The target is the transcriptional regulator BlaI from Actinomycetes, possibly a single domain of it: MKRLGDLEAEVMNVLWQCDRPQSVHDLRERMADRNPAYTTILTVVTHLHEKGWVERTKQSRAYLYSPVQSRAEATSQALREILDTSTDSAAVLMHFAKTVTDDELDALRGNLPDANR

The starting binder is a nanobody: QVQLQESGGGLVQAGGSLRLSCAASGRSLSTFTVGWFRQAPGKEREFVAAISWSDDSTKYVDSVKGRFTISRDNSKNTVYLEMNSLKPEDTAVYYCGATYMLRIPSRLEATMRYWGQGTQVTVSS

Co-folded model of the target and the binder:
């Protein structure tokens, strides 16, 4: 998957903070401190859709955009990709495991498949 | 890296069946979402079917629903496309691709990291 440019990453961060699909108008409002042009945001979300980062649905006269994956899912994908390009993924994981917090360990345990299943 | 190899293509009469295989080497397919795509002469490559690695959910293009079935056999490191009730319109080169995506987006082809070389399927009337 292609890397995101700075504005694409900012739009994704905004979308991940939303609990529902957003229009270009909605995104502009949430990014008002940057004051982006309508056509600038439209171009960005069009590229994000072409790259598979967002889905879109037509509602009334506008497209609404939402992330294909949660931030956690996208981060997990990126992490798997880093591990696969590593020459020694076991060593990488061993170093990472030393940094795991109790909360992270609890979350990991709660999401492992049941061994009896 | 992952290397993908399609097999199972060939010539078949309309109404017939074929099973395509997408076998992987180098790494397990169990952590990849796998898609089948096809390209007929003079046409753009189009999505056919996909299976998500996260929950084995599947997606199909409408023209093949009920006729094609995608499945995964992790013990053989292989994804299959079982094609039944074949029509001349199914004639194409079939490609498998693999992506790190956990979900199957509408623009799945753009997310692919690895591709096979393709296998020809020809359906005669």
């Amino acid at each position: 998957m292609k890397r995101l440019g700075d504005l694409e990453a900012e739009v994704m961060n905004v979308l991940w903070q939303c609990d529902r699909p957003q229009s270009v108008h909605d995104l502009r409002e949430r990014m008002a401190d940057r004051n982006p042009a309508y056509t600038t945001i439209l171009t960005v979300v069009t590229h994000l859709h072409e790259k598979g980062w967002v889905e879109r649905t037509k509602q009334s006269r506008a497209y609404l955009y939402s992330p294909v994956q949660s931030r956690a899912e996208a981060t997990s994908q990126a992490l798997r990709e880093i591990l696969d390009t590593s020459t020694d993924s076991a060593a990488v994981l061993m170093h990472f495991a030393k940094t795991v917090t109790d909360d992270e360990l609890d979350a990991l345990r709660g999401n492992l498949p049941d061994a009896n299943r | 890296q992952v290397q993908l190899q399609e097999s199972g293509g060939g010539l078949v009469q309309a109404g017939g069946s074929l099973r395509l295989s997408c076998a992987a080497s180098g790494r397990s397919l169990s952590t990849f979402t796998v898609g089948w795509f096809r390209q007929a002469p003079g046409k753009e490559r189009e999505f056919v079917a996909a299976i998500s690695w996260s929950d084995d959910s599947t997606k199909y293009v409408d023209s093949v629903k009920g006729r094609f079935t995608i499945s995964r056999d992790n013990s053989k490191n292989t994804v299959y496309l079982e094609m039944n009730s074949l029509k001349p319109e199914d004639t194409a080169v079939y490609y498998c691709g693999a992506t790190y995506m956990l979900r199957i987006p509408s623009r799945l082809e753009a997310t692919m990291r690895y591709w096979g070389q393709g296998t020809q399927v020809t359906v005669s009337s």

Numbering is sequential along each chain, not an antibody scheme. The site spans target helix residues His49 to Lys51 and Glu73 to Thr85, strand residue Glu55, and loop residues including Val68 and Gln69. The nanobody meets it mainly through CDR3, which holds every changed position except 27, in CDR1. All structures and outcomes are computed predictions, with no laboratory measurement behind them. The starting binder is the first working design.

## Mutant 1

Against the working design, p.Tyr100Thr/p.Leu102Arg/p.Arg107His likely loses heavily on binding. Binder Tyr100 lies along target Gln77, Arg80, Glu81 and Asp84, whereas the smaller threonine only hydrogen-bonds to Gln77 and Glu81. Arg102 gives up leucine's packing on target Gln77, and His107 preserves contact with target His49 and Glu50. Reduced helix coverage may explain the loss.

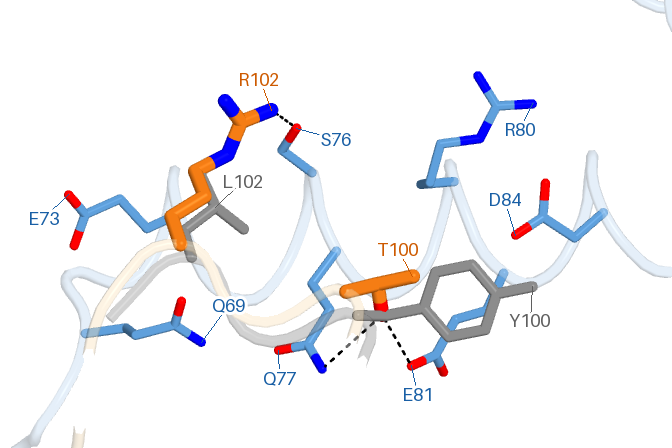
p.Tyr100Thr/p.Leu102Arg near target Glu73, Gln77 and Asp84, with old side chains gray, new ones orange and target residues blue. Here and below, any dashes link polar atoms that lie close in one sampled model; a bond that most other predictions lack is treated as absent in the text.

## Mutant 2

Mutant p.Arg103His/p.Ser106Asp shows a loss in predicted affinity. Binder position 103 trades its salt bridge to target Glu73 for a hydrogen bond and loses its backbone bond to Gln69. Asp106 hydrogen-bonds to target His49 but places negative charge beside Glu55, formerly the serine's partner. Both changes plausibly suit this acidic surface less well.

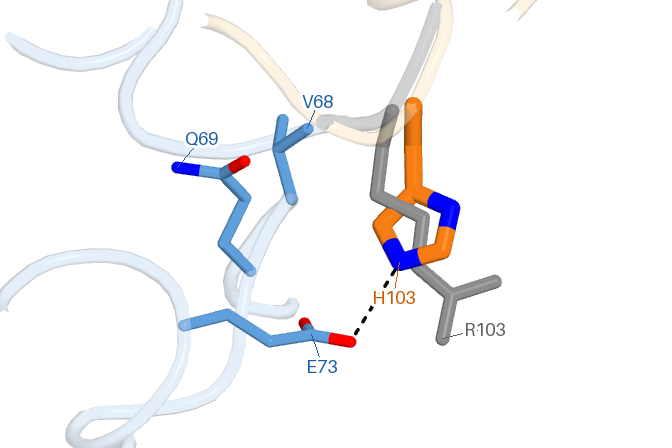
p.Arg103His with target Val68, Gln69 and Glu73.

## Mutant 3

For p.Leu102Lys/p.Arg103Lys, computed affinity is down. Binder Lys103 retains the salt bridge to target Glu73 but no longer touches Gln69, and Lys102 loses leucine's packing on target Glu73 and Gln77. Positive charge apparently cannot replace close fit.

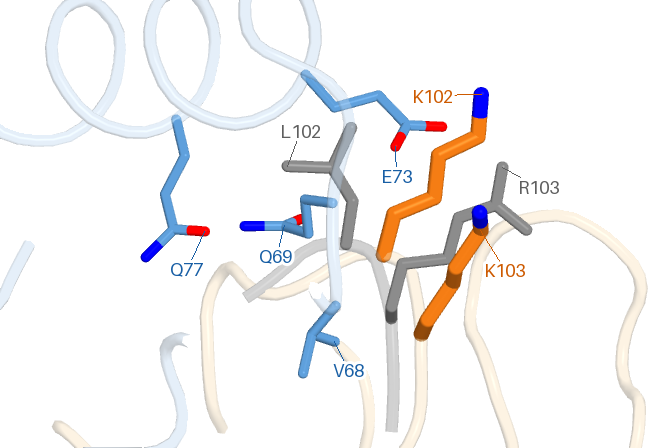
p.Leu102Lys/p.Arg103Lys with target Gln69, Glu73 and Gln77.

## Mutant 4

With p.Arg103Gln/p.Thr111Ile, predicted binding suffers severely. No reliable complex emerges. Binder Thr111 only grazes the target, so the likelier cause is neutral Gln103, which cannot form a salt bridge to target Glu73.

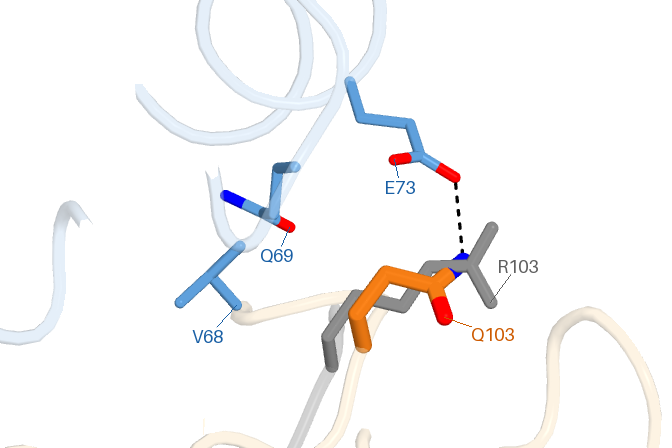
p.Arg103Gln with target Val68, Gln69 and Glu73.

## Mutant 5

Against the working design, p.Arg103Ile/p.Arg113Asn likely loses by a wide margin. The binder's placement becomes uncertain. It sheds two arginines that paired with target Glu73 and Glu81, respectively, and their contributions cannot be separated here.

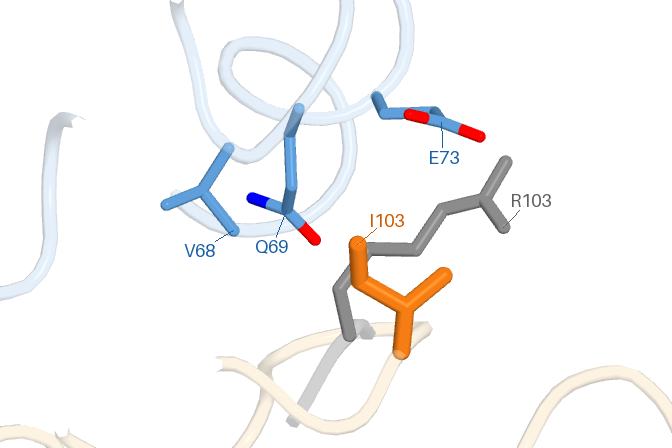
p.Arg103Ile with target Val68, Gln69 and Glu73.

## Mutant 6

Mutant p.Leu102Ser/p.Thr111Ile gives lower modelled affinity. Binder Ser102 adds a hydrogen bond to target Gln69 but loses the packing on Glu73 and Gln77, while Ile111 stays peripheral. A small polar group seems poor compensation for the missing bulk.

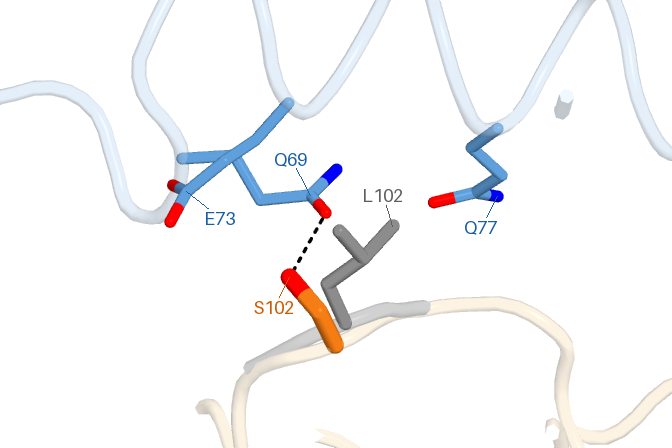
p.Leu102Ser with target Gln69, Glu73 and Gln77.

## Mutant 7

For p.Met101Gly/p.Leu102Gly/p.Arg107His, predicted affinity is sharply down. No dependable pose is found. The glycines remove binder side chains that together covered target Met1, Gln69, Glu73 and Gln77, and they may also loosen the loop.

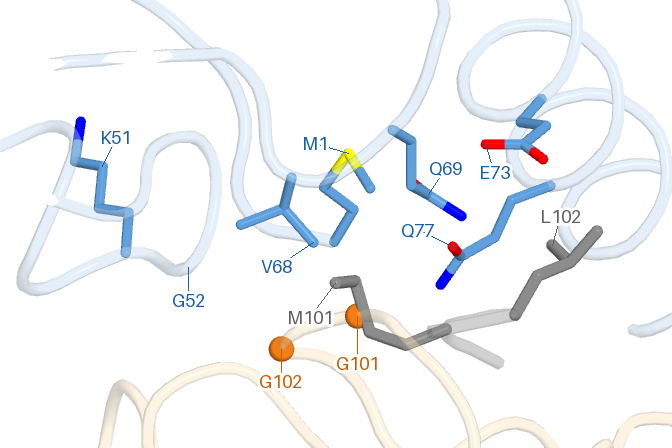
p.Met101Gly/p.Leu102Gly with target Met1, Gln69, Glu73 and Gln77.

## Mutant 8

With p.Leu102Val/p.Ile104Phe, predicted binding is essentially unaffected. Binder Val102 loses target Gln77 but keeps the packing on Glu73 and the backbone bond to Gln69, which may suffice. Phe104, like isoleucine, merely brushes target Glu55. The working design stays.

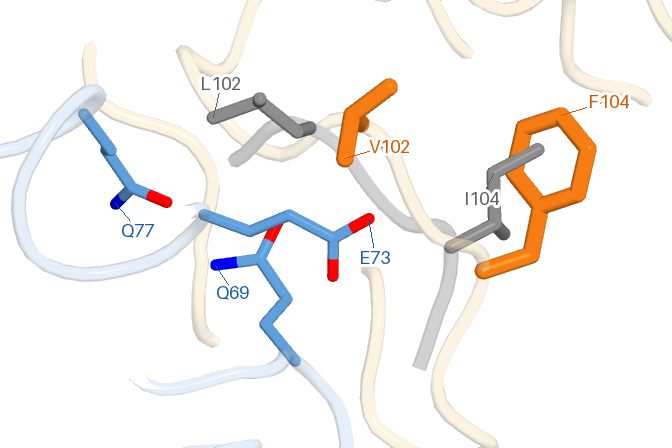
p.Leu102Val/p.Ile104Phe with target Gln69, Glu73 and Gln77.

## Mutant 9

Against the working design, p.Arg27Thr/p.Leu102Ile/p.Ile104Arg likely binds far more weakly. The nanobody docks differently, with Ile102 now against target Glu55. Binder position 27 loses its salt bridge to target Asp84, and Arg104 finds no stable partner. Which change drives the shift is unclear.

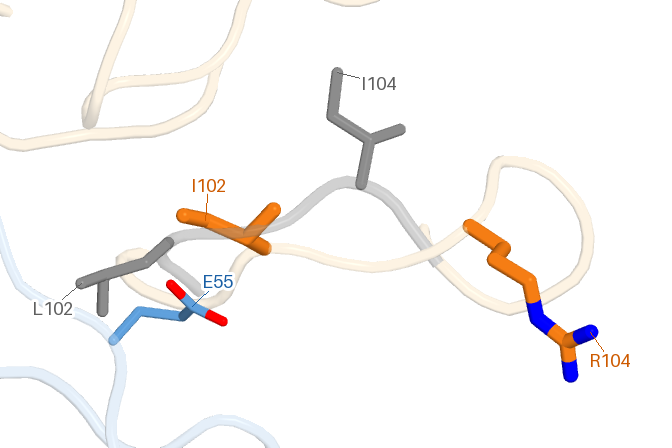
p.Leu102Ile/p.Ile104Arg with target Glu55, the old binder laid onto the new pose.

## Mutant 10

Mutant p.Leu102Tyr/p.Arg107His shows a gain in predicted affinity. Binder Tyr102 keeps leucine's contacts, adds packing on target Gln69 and Ser76, and hydrogen-bonds to Ser76. His107 touches the same residues as arginine, so the tyrosine's longer reach and hydroxyl are the more plausible, though unisolated, cause. Both changes enter the working design.

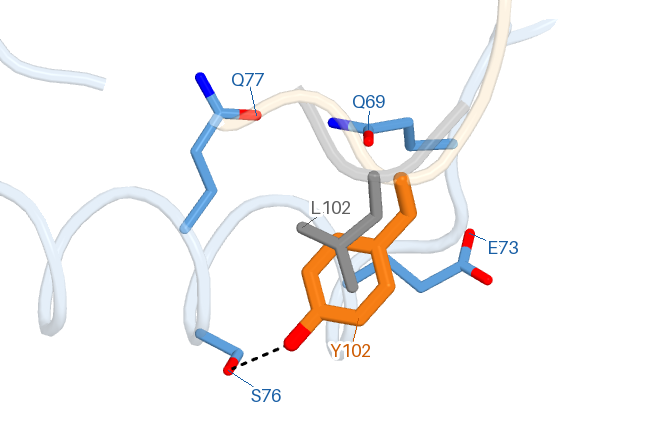
p.Leu102Tyr with target Gln69, Glu73, Ser76 and Gln77.

## Mutant 11

For p.Tyr100Leu/p.His107Thr/p.Thr111Val, computed affinity is about flat. Binder Leu100 packs on target Gln77 and Arg80 but loses Glu81 and Asp84, and the salt bridge from binder Arg113 disappears. New hydrogen bonds from Thr107 to the target backbone at His49 and Gly52 may offset this. Val111 remains marginal, and none of the changes is kept.

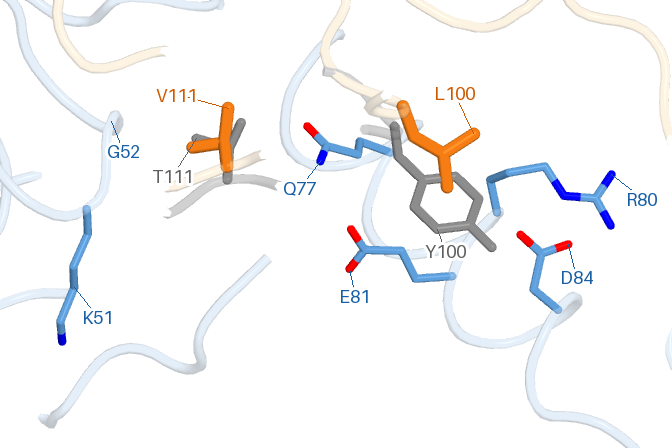
p.Tyr100Leu/p.Thr111Val with target Lys51, Gly52, Gln77 and Arg80.

## Mutant 12

With p.Tyr100Trp/p.Arg103Gln/p.Ser106Asn, modelled binding suffers greatly. The pose is unresolved. The binder again lacks a positive partner for target Glu73, although the larger side chains at positions 100 and 106 could also contribute.

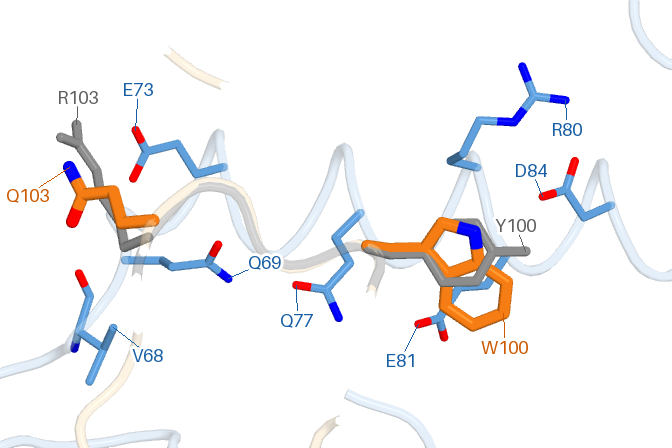
p.Tyr100Trp/p.Arg103Gln laid onto the earlier design's pose, with target Glu73, Gln77 and Asp84.

## Mutant 13

Against the working design, p.Arg27Lys/p.Tyr102Pro/p.Thr111Val likely loses badly on binding. No convincing complex forms. Proline removes the binder ring that reached target Ser76 and, lacking a backbone NH, may disrupt the bond to Gln69. Lys27 could also weaken the pairing with target Asp84.

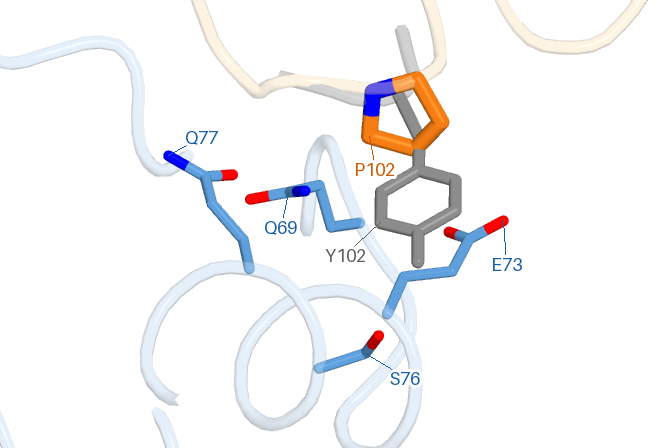
p.Tyr102Pro with target Gln69, Glu73, Ser76 and Gln77.

## Mutant 14

Mutant p.Thr99Asn/p.Tyr100Arg/p.Arg113Gly gains in predicted affinity. Binder Arg100 replaces tyrosine's hydrogen bond to target Asp84 with a salt bridge and packs on Arg80 and Glu81, despite Arg80's like charge. Binder Arg27 and His107 gain hydrogen bonds to the target backbone at Asp84 and His49, respectively. These additions may outweigh the salt bridge to target Glu81 lost with Gly113. Asn99 makes no steady contact. All three changes are carried forward.

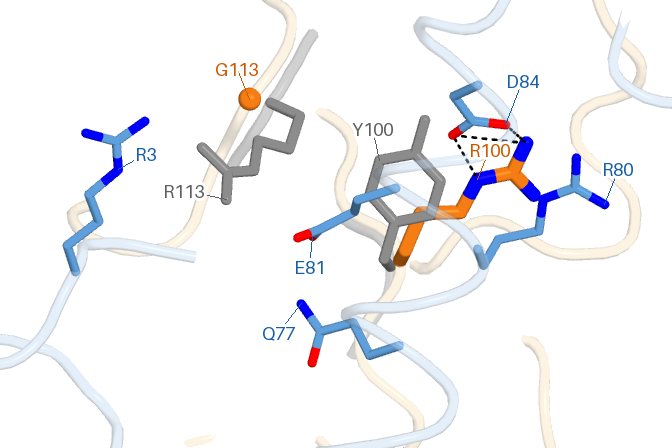
p.Tyr100Arg/p.Arg113Gly with target Arg80, Glu81 and Asp84.

## Mutant 15

For p.Arg27Ser/p.Tyr102Leu/p.Tyr114Trp, expected affinity is down. Binder Ser27 loses all contact with target Asp84, and Leu102 no longer reaches target Ser76. Trp114, like tyrosine, hardly meets the target, so the two shortened side chains are the likelier causes.

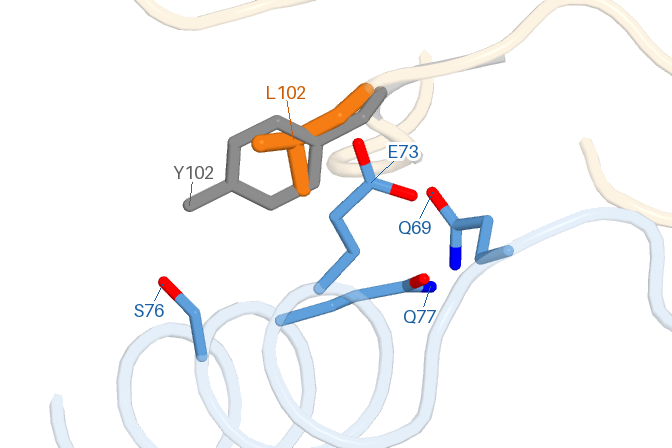
p.Tyr102Leu with target Gln69, Glu73 and Ser76.

## Mutant 16

With p.Tyr102Trp/p.Ala110Arg, predicted binding suffers markedly. Binder Trp102 still packs on target Glu73 and Ser76 but exchanges the Ser76 hydrogen bond for one to the Glu73 backbone. Arg110 adds packing on target Glu50, while binder His107 loses its bond to the His49 backbone. These modest shifts do not explain so large a drop.

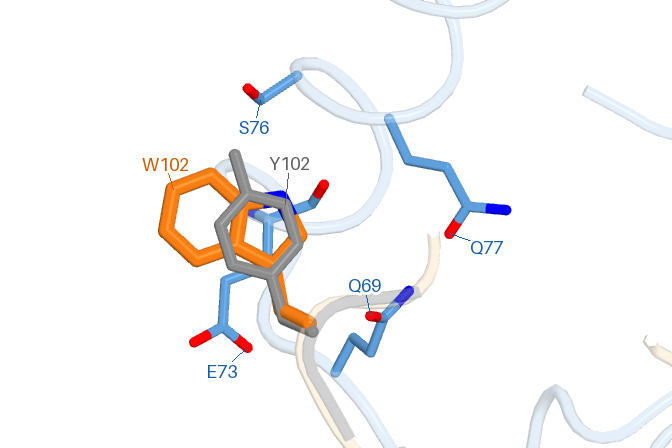
p.Tyr102Trp with target Gln69, Glu73 and Ser76.

## Mutant 17

Against the working design, p.Arg27Phe/p.Arg100Ser/p.Thr111Val likely loses substantially on binding. Binder Phe27 has no lasting contact, Ser100 only hydrogen-bonds to target Glu81, and Val111 stays at the edge. Both salt bridges to target Asp84 are gone, which probably accounts for much of the loss.

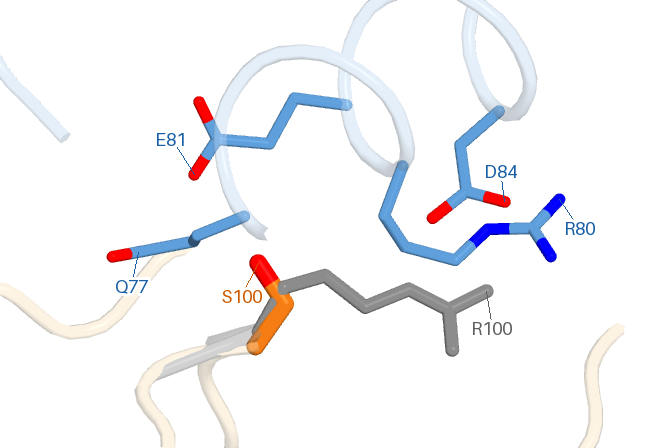
p.Arg100Ser with target Arg80, Glu81 and Asp84.

## Mutant 18

Mutant p.Arg27Lys/p.Pro105Leu/p.His107Leu shows a large loss in computed affinity. Its docking is uncertain. Lysine keeps the charge facing target Asp84 but offers fewer hydrogen-bond donors. Binder Leu105 replaces a rigid proline against target Gly52 and Val68, and Leu107 has no polar side chain for target His49. Any of these could contribute.

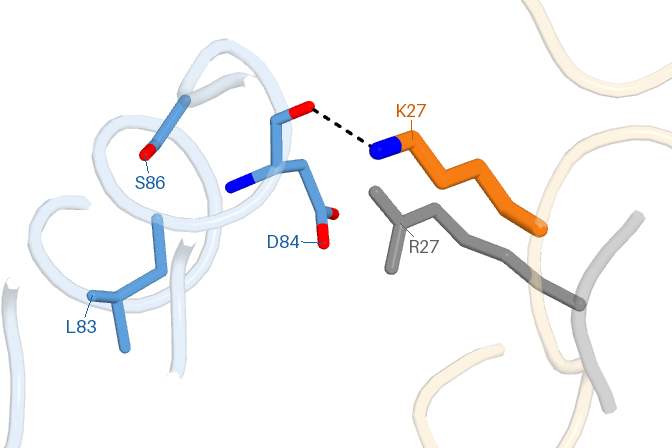
p.Arg27Lys with target Leu83, Asp84 and Ser86.

## Final design

The best design is mutant 14, predicted to bind far better than the start, with a confidently modelled interface. It carries p.Thr99Asn/p.Tyr100Arg/p.Leu102Tyr/p.Arg107His/p.Arg113Gly.

Final sequence: QVQLQESGGGLVQAGGSLRLSCAASGRSLSTFTVGWFRQAPGKEREFVAAISWSDDSTKYVDSVKGRFTISRDNSKNTVYLEMNSLKPEDTAVYYCGANRMYRIPSHLEATMGYWGQGTQVTVSS

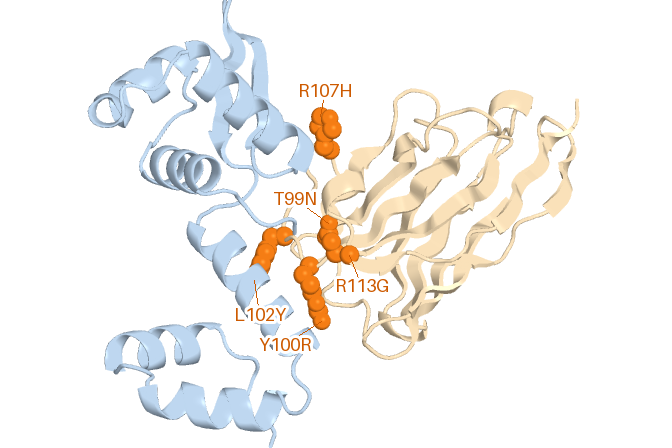
The final complex, with the target pale blue, the binder pale orange and side chains that differ from the start as orange spheres.

## What the target wants

No change is tested alone, so these preferences are inferences. The predictions favor arginines facing the target's acidic helix: binder Arg103 at Glu73, and Arg27 and Arg100 at Asp84. Every mutant replacing Arg27 or Arg103 fares worse, even with lysine, whereas Arg113 appears dispensable alongside Arg100.

At binder position 102 they favor tyrosine, whose ring packs on target Glu73 while it hydrogen-bonds to Ser76 and, through its backbone, to Gln69. Binder Met101 and Pro105 supply nonpolar packing, Ser106 gives target Glu55 an uncharged partner, and position 107 suits a side chain such as histidine that can bond to the target's His49 backbone.

The predictions argue against removing positive charge near target Glu73 and Asp84, placing an acid beside target Glu55, and using glycine, proline, serine, tryptophan or a charged residue at binder position 102.